The residue to notice first on this target is a glutamate, the only plainly charged side chain in a site otherwise made of amides, small residues and greasy ones. It sits on a helix near the front of the chain, and a second helix near the end of the chain lines the other side of the site. The target is a DUF5082 domain-containing protein from Agrilactobacillus, and the binder is a nanobody.

Target sequence: MNKIQQKAVRYAQMINGLVQNLEDNQSDLNGDFEKLKKAVETDTVADIPSDDYWAIQEHFQRGTDSYKDQLNKLKKTPAPARVAGTQFNLVSAYQDFVDGCQAMVDSMQDNRTISKSAFAAAEKAQDEASEKISKYIQKLTQLM

Starting binder sequence: EVQLVESGGGLVQAGGSLRLSCVASGITVNDLFLAWYRQPPGNERDWVATIVGSFIAYADSVKGRFTVSRDNAKNTLYLQMNSLEPEDTATYYCWDAVNYIWGQGTLVTVSS

This is the structural model for those sequences.
Amino acid sequence: MNKIQQKAVRYAQMINGLVQNLEDNQSDLNGDFEKLKKAVETDTVADIPSDDYWAIQEHFQRGTDSYKDQLNKLKKTPAPARVAGTQFNLVSAYQDFVDGCQAMVDSMQDNRTISKSAFAAAEKAQDEASEKISKYIQKLTQLM
Amino acid sequence: EVQLVESGGGLVQAGGSLRLSCVASGITVNDLFLAWYRQPPGNERDWVATIVGSFIAYADSVKGRFTVSRDNAKNTLYLQMNSLEPEDTATYYCWDAVNYIWGQGTLVTVSS
Repeated sequence: MNKIQQKAVRYAQMINGLVQNLEDNQSDLNGDFEKLKKAVETDTVADIPSDDYWAIQEHFQRGTDSYKDQLNKLKKTPAPARVAGTQFNLVSAYQDFVDGCQAMVDSMQDNRTISKSAFAAAEKAQDEASEKISKYIQKLTQLM
Repeated sequence: EVQLVESGGGLVQAGGSLRLSCVASGITVNDLFLAWYRQPPGNERDWVATIVGSFIAYADSVKGRFTVSRDNAKNTLYLQMNSLEPEDTATYYCWDAVNYIWGQGTLVTVSS
């Protein structure tokens, strides 16, 4: 393989790992997310046992940290020239997603309360960023 | 060692359907970043569709007519081609982006 092909292979390996990380973490976190969301919406967060509340928070933080690690890999992997613009947009959307994930963790207070507005804003930020991530991944696969 | 083998090509009438298969070996099912390309006679190789994880993208010329799917147990990528047109006549190739490996191709001829 020439240098252009080697760069494209390394970039494809990074994108493949990024997609796997997104999908695995989504699947892993979904149960705790649904449990927490229901409790927030029904004002029953106080009914969550203390140990479960901290376990959910820690689980979300581990997932967020995993996304942060993947964002760093995305930033550091040189992109082929034909996808450079899409790479830039994907980094921006992925940063917004990570920020939304961290905001979700941060909405879980040390006194075991959750701000409804902070939780909703964090979920909205994650959802909007996820839509952009999907768009830019599809565009990457088109251009590659 | 990664290897891709396409099959399922043939002669079909316009408006007909074919399903192409790309059998992968030497890679795990969860590491597939695969694409379909086609090369019409006397022309350059054109992108058709790509799959990575659950993300699938299609060229505008095939959107709504072609469907990519994957059978992880068989390590096989499929291209379901419906409402075929003479302009779809090409050799169809499977491509692995991660390993930079092309298959040998399978010929599809759509007669009017």

Residues are numbered sequentially along each chain as shown, so the binder's numbers do not follow an antibody scheme. That glutamate is E23. The first helix also offers Q5, V9, A12, Q13, I15, N16, V19 and Q20; the second offers S134, I137, Q138, T141 and Q142; M1 and M144 lie in loops at the chain ends. The structures here are computed, not measured, and each verdict on binding is likewise a calculation, resting on how well a structure prediction model rates the interface.

In the starting design, binder F33 in CDR1 packs against target A12, I15, T141 and M144. CDR2 runs along both helices: S54 bonds to E23 through both its backbone and its side chain, while F55 lies on V19, S134 and I137. In CDR3, V98 packs on Q13 and N16, and Y100 covers M1, Q5 and V9. Each design below changes the best design so far.

The first design carries T28S in CDR1, G53V in CDR2 and V98N in CDR3. T28 has no steady contact with the target, G53 only grazes V19 and E23, and V98 packs on Q13 and N16. With all three mutations in place, the modelled interaction gets stronger, and they are carried forward together. V53 now packs on V19, Q20 and E23. N98 makes a backbone hydrogen bond to Q13 and a side-chain one to N16, while S28 still touches nothing. Elsewhere, F33 gains a backbone hydrogen bond to N16, and F55 lets go of V19. A polar side chain at 98 plausibly suits the amides of Q13 and N16, but the three mutations are not separated, so none can take the credit.

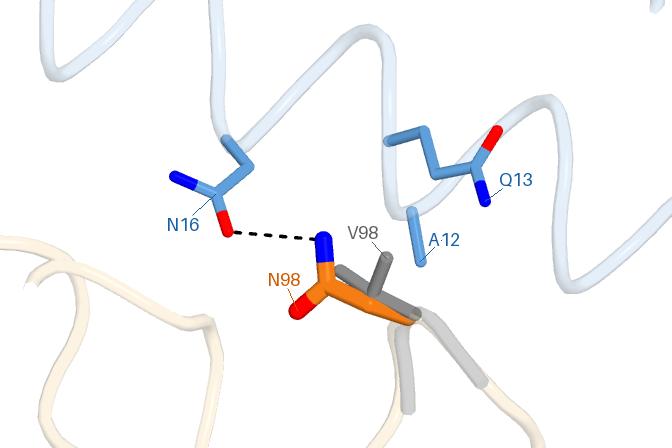
V98N in CDR3 of the binder, with the old side chain in gray, the new one in orange and target residues A12, Q13 and N16 in blue. The close-ups each come from a single predicted structure, whose polar contacts are dashed; the text goes by what most predictions agree on, which may be fewer bonds.

Next comes I56K, a single mutation in CDR2. I56 makes no steady contact with the target. The new design is predicted to bind better, and K56 is kept. Yet K56 makes no steady contact either, so the contacts do not explain the gain.

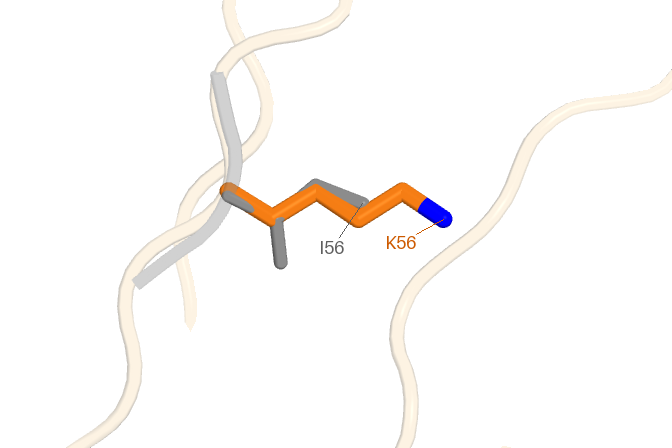
I56K in CDR2 of the binder, with no target residue close enough to be drawn.

Two CDR2 mutations follow, V52Y and S54N. V52 packs on N16 and V19, and S54 holds E23 with its backbone and side-chain hydrogen bonds. This pair is predicted to bind far worse, so V52 and S54 stay. The model no longer settles on a reliable placement for the binder, which leaves no new contacts to read. Tyrosine is much bulkier than valine and may not fit against N16 and V19, though this design alone cannot say which mutation does the damage.

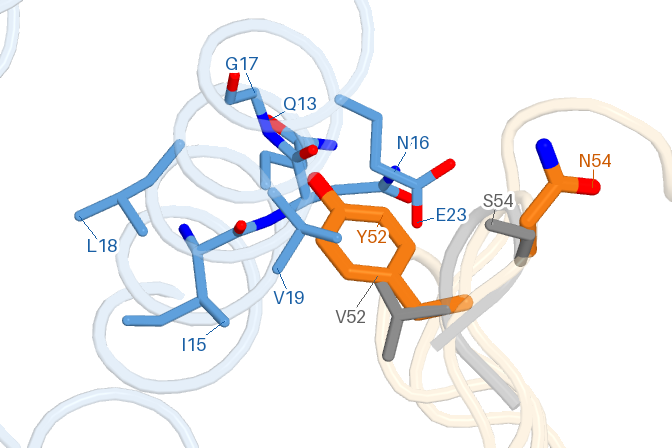
V52Y and S54N laid onto the earlier design's pose, near target residues Q13, I15, N16, G17, L18, V19 and E23.

Another design combines Y58R at the end of CDR2 with N98G and Y100N in CDR3. Y58 merely brushes Q138. N98 bonds to Q13 and N16, and Y100 now packs on Q5 and A8. The modelled interaction becomes far weaker, the binder's position is again uncertain, and none of the three is adopted. Glycine has no side chain to reach N16, and asparagine lacks the aromatic ring of Y100; either loss could contribute, as could the arginine.

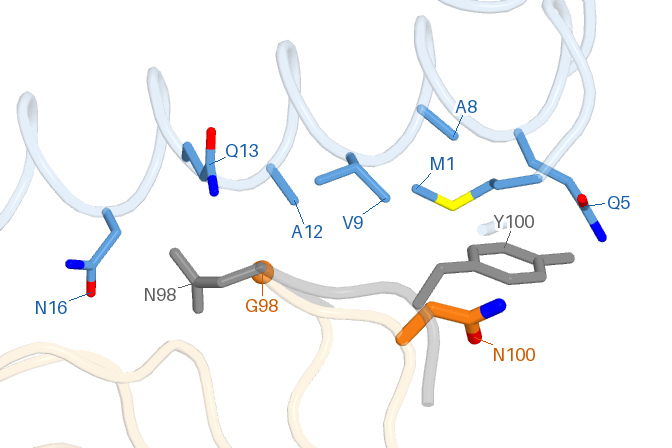
N98G and Y100N in CDR3 of the binder, with target residues M1, Q5, A8, V9, A12, Q13 and N16.

V53N then tests position 53 by itself. V53 packs on V19, Q20 and E23. Swapping it for asparagine makes the predicted binding far worse, and the valine remains. On paper N53 looks busy: its side chain bonds to the backbone of N16 and to Q20, and it still packs on V19 and Q20. But it loses E23, F33 loses its backbone bond to N16 and its packing there, and N98 loses its backbone bond to Q13. The likely lesson is that new polar contacts at 53 do not make up for greasy packing and the neighbouring contacts lost with it.

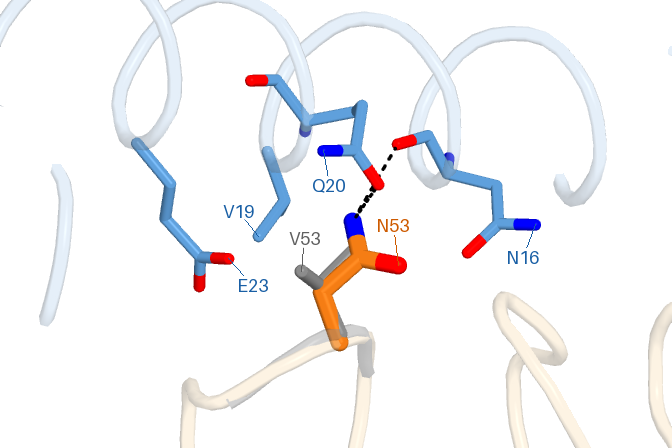
V53N in CDR2 of the binder, with target residues N16, V19, Q20 and E23.

At position 50, where CDR2 begins, the mutation is T50I. T50 both packs on T141 and bonds to it through its side chain. The modelled interaction gets weaker, and T50 is retained. I50 still packs on T141 but cannot make the hydrogen bond, since its side chain is purely hydrocarbon; that loss is the probable cause.

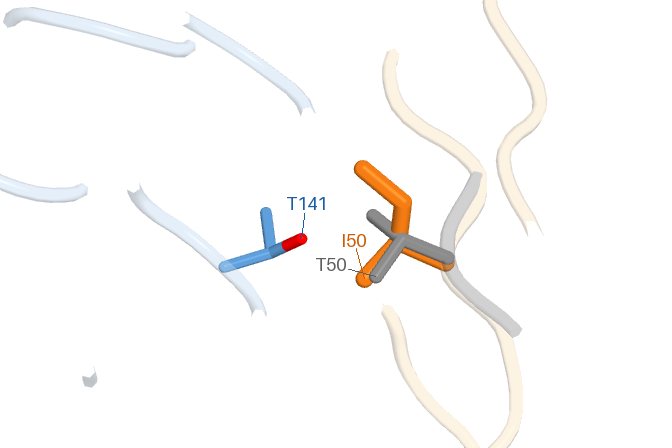
T50I in CDR2 of the binder, with target residue T141.

The same position is changed again with T50Q, which replaces the same bond and packing on T141 with a longer polar side chain. This design is predicted to bind far worse, and T50 stays once more. Q50 keeps both the hydrogen bond and the packing, so the listed contacts do not explain the drop. Its extra length may be hard to accommodate, which would also fit the weaker result with isoleucine.

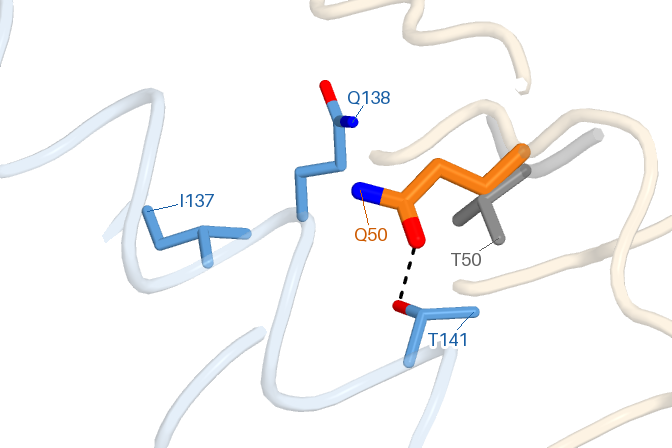
T50Q in CDR2 of the binder, with target residues I137, Q138 and T141.

S54K puts a positive charge beside E23, where S54 makes one hydrogen bond with its backbone and another with its side chain. The predicted binding hardly moves, and the serine is kept. K54 retains the backbone bond and packs on E23, but the side-chain hydrogen bond is gone. The gain in packing and opposite charge may roughly offset that loss.

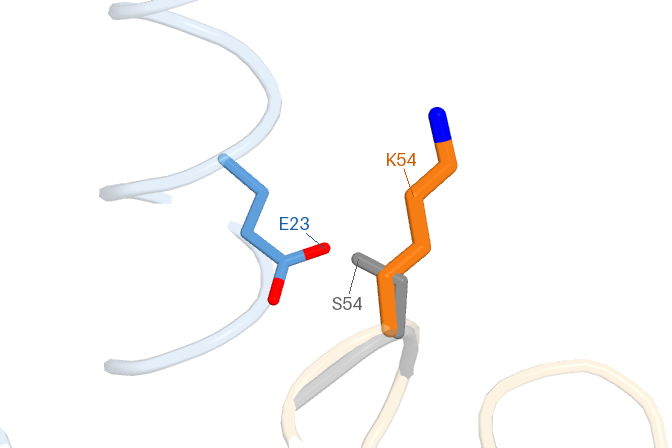
S54K in CDR2 of the binder, with target residue E23.

F55G strips the ring from a CDR2 residue that packs on S134, I137 and Q138 and whose backbone bonds to E23. The outcome is a far weaker modelled interaction, and F55 stays. The model finds no dependable pose for this variant. Glycine offers no side chain to cover the second helix, which probably costs the binder much of its grip there.

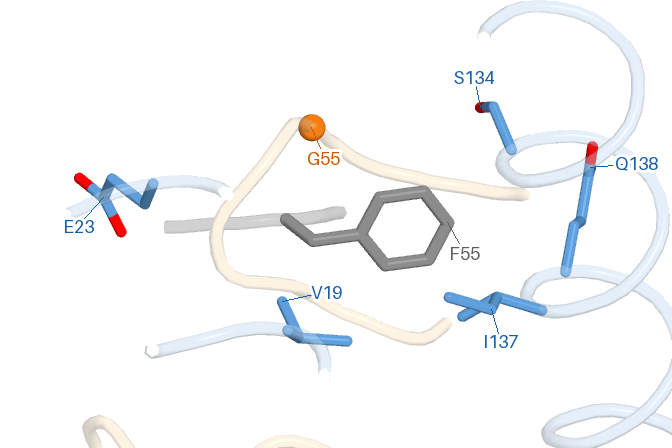
F55G in CDR2 of the binder, with target residues V19, E23, S134, I137 and Q138.

V52G likewise removes a whole side chain, this time the one resting on N16 and V19. It too is predicted to bind far worse, so V52 remains, and the predicted placement of the binder is lost. The simplest inference is that the first helix needs some greasy bulk at this point, which glycine cannot supply.

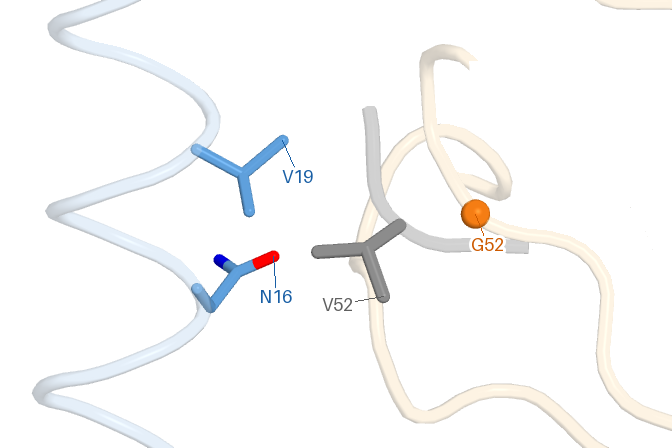
V52G in CDR2 of the binder, with target residues N16 and V19.

S54N, seen earlier beside V52Y, now stands alone. S54 still has its two hydrogen bonds to E23. With asparagine the modelled interaction stays about level, and the serine is not replaced. N54 keeps both bonds and adds packing on E23, in line with a polar side chain of similar character. Since S54N is harmless alone, V52Y becomes the likelier culprit in the earlier pair.

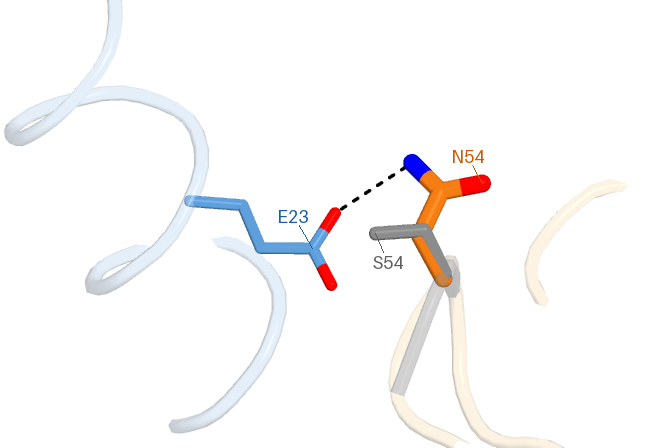
S54N in CDR2 of the binder, with target residue E23.

Three mutations come together next: F33W in CDR1, A57Y in CDR2 and A97M in CDR3. F33 packs on A12, I15, N16, T141 and M144 and makes its backbone bond to N16; A57 packs on Q138; A97 just reaches V9 and A12. All this added bulk leaves the design predicted to bind far worse, and none of it is kept. Individually the new residues touch plenty. W33 adds L140, Y57 packs on I137, Q138 and T141 and bonds through its side chain to the backbone of S134, and M97 packs on A8, A12 and M144. But W33 loses its contacts with N16, and T50 loses its hydrogen bond to T141. The larger side chains may shift the binder away from its better arrangement, though the trio does not show which is to blame.

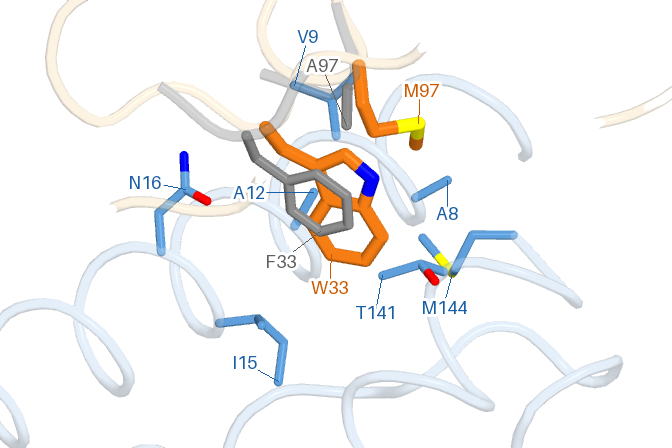
F33W and A97M in the binder, with target residues A8, V9, A12, I15, N16, T141 and M144.

D31N in CDR1 is paired with V52I in CDR2. D31 bonds to N16 through its backbone, and V52 packs on N16 and V19. Together the two mutations make the modelled interaction stronger, and both are carried forward. N31 keeps the backbone bond and adds a side-chain hydrogen bond and packing on Q20, while I52 packs on the same two residues as before. An amide facing an amide is a reasonable match at 31, but the pair leaves open how much each mutation contributes.

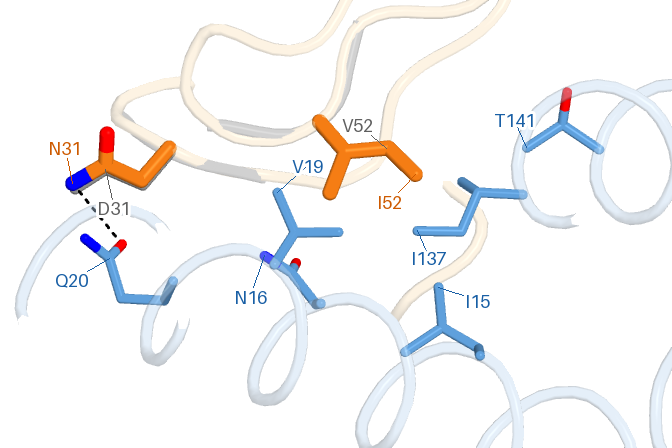
V52I and D31N in the binder, with target residues I15, N16, V19, Q20, I137 and T141.

The next design combines N31D, F33W and Y100D. N31 holds N16 and Q20 as just described, F33 packs on A12, I15, N16, T141 and M144 and bonds to N16, and Y100 packs on Q5 and V9. Predicted binding is about the same, so the best design so far stands. D31 loses the side-chain bond to Q20 but keeps its packing there and its backbone bond to N16. W33 keeps most of its packing and its backbone bond, and D100 trades packing for a hydrogen bond to Q5. Gains and losses may cancel, but the combination hides what each mutation does.

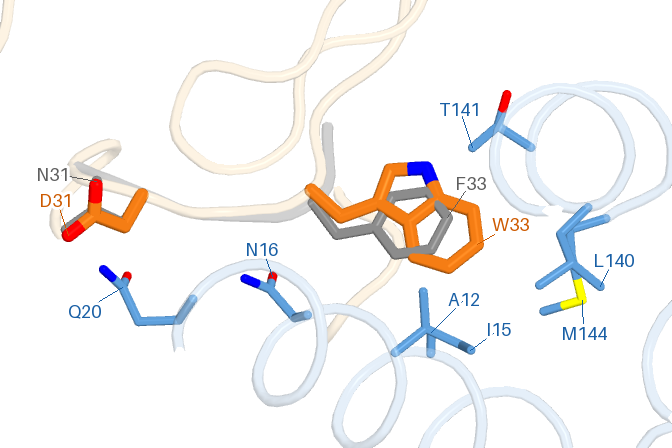
F33W and N31D in CDR1 of the binder, with target residues A12, I15, N16, Q20, L140, T141 and M144.

T50Y and S54Y in CDR2 are joined by N99K in CDR3. T50 bonds to and packs on T141, S54 bonds to E23, and N99 makes only slight contact with M1 and V9. The design is predicted to bind far worse, none of its mutations is taken up, and the binder's pose becomes unreliable. Tyrosine is far larger than either residue it replaces, so crowding is a fair suspicion, but the three effects cannot be told apart.

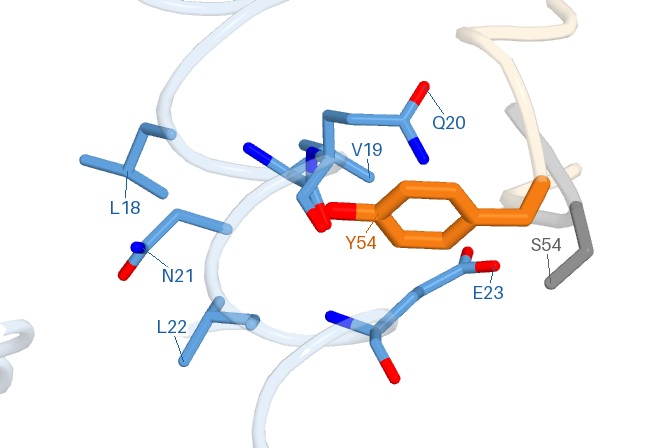
S54Y laid onto the earlier design's pose, near target residues L18, V19, Q20, N21, L22 and E23.

A97M now appears by itself, replacing a small CDR3 residue that lightly meets V9 and A12. The modelled interaction gets weaker, and the alanine stays. M97 packs on A12 and M144, yet F33 loses its packing on M144. The longer side chain seems to take over a contact that F33 already makes rather than add a useful one.

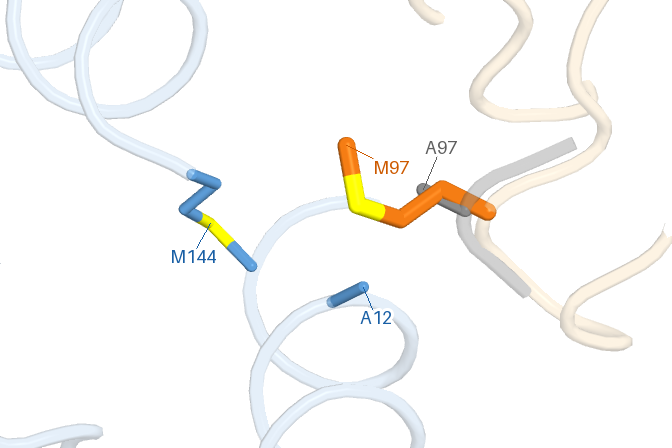
A97M in CDR3 of the binder, with target residues A12 and M144.

The last design trims two aromatics at once, with F33L in CDR1 and F55V in CDR2. F33 packs on five target residues, A12, I15, N16, T141 and M144, and F55 covers S134, I137 and Q138 while its backbone bonds to E23. The pair is predicted to bind far worse, and both phenylalanines stay. L33 keeps only its backbone bond to N16. V55 has just faint contact with V19, E23 and Q138 and loses the backbone bond, although I52 gains packing on I15. Smaller side chains without rings probably cover too little surface, but the two losses are not separated.

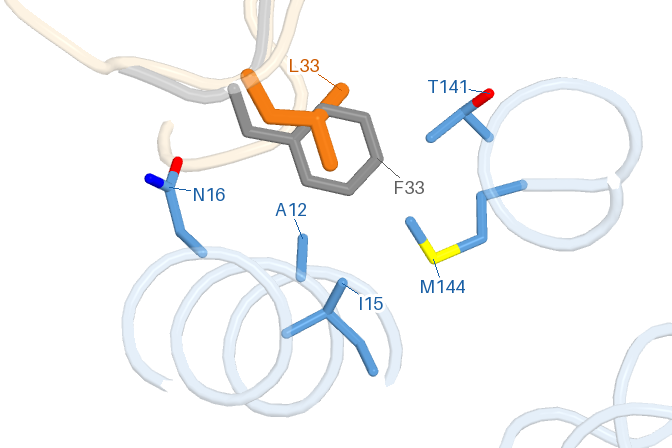
F33L in CDR1 of the binder, with target residues A12, I15, N16, T141 and M144.

The overall best is therefore the design that gained D31N and V52I, on top of T28S, G53V, V98N and I56K. It is predicted to bind far better than the starting design.

Final binder sequence: EVQLVESGGGLVQAGGSLRLSCVASGISVNNLFLAWYRQPPGNERDWVATIIVSFKAYADSVKGRFTVSRDNAKNTLYLQMNSLEPEDTATYYCWDANNYIWGQGTLVTVSS

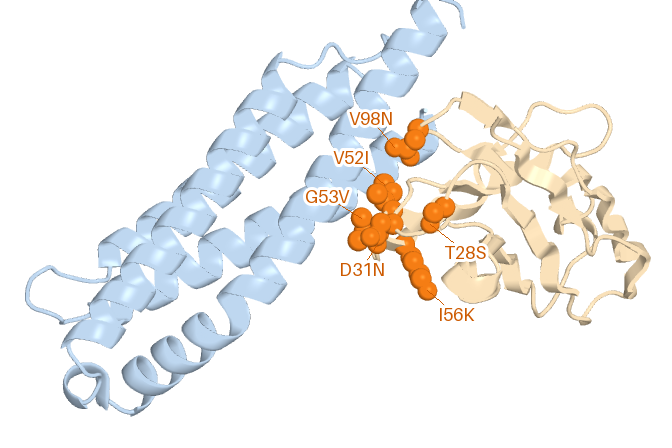
The whole final complex, with the target in pale blue, the binder in pale orange and the side chains that differ from the start as orange spheres.

The predictions favor a binder that grips both helices with aromatic and greasy side chains and places polar groups where the target offers partners. F55 is central: an aromatic ring there covers S134, I137 and Q138, and glycine is far worse. F33 fills the space between the helices; leucine fares badly alongside F55V, while tryptophan remains unsettled. Position 52 favors a branched, medium-sized greasy residue, valine or isoleucine, with glycine too small and tyrosine probably too large. At 53, valine is much preferred to asparagine.

Position 50 wants threonine, small and able to bond to T141; even glutamine, which keeps that bond, is far worse. Position 97 is best left small. Near E23, position 54 is forgiving: serine, asparagine and lysine come out about equal. Asparagine at 31 and 98 matches nearby amides well, but its benefit was never isolated at either site. Y100 packs well on Q5 and V9, though what that position strictly needs is unclear. Lysine at 56 helps for reasons the contacts do not show. Above all, avoid hollowing out the greasy core of CDR2, adding bulk at 50 or 97, and judging a mutation by its new contacts alone, since several that gain contacts are still predicted to bind worse.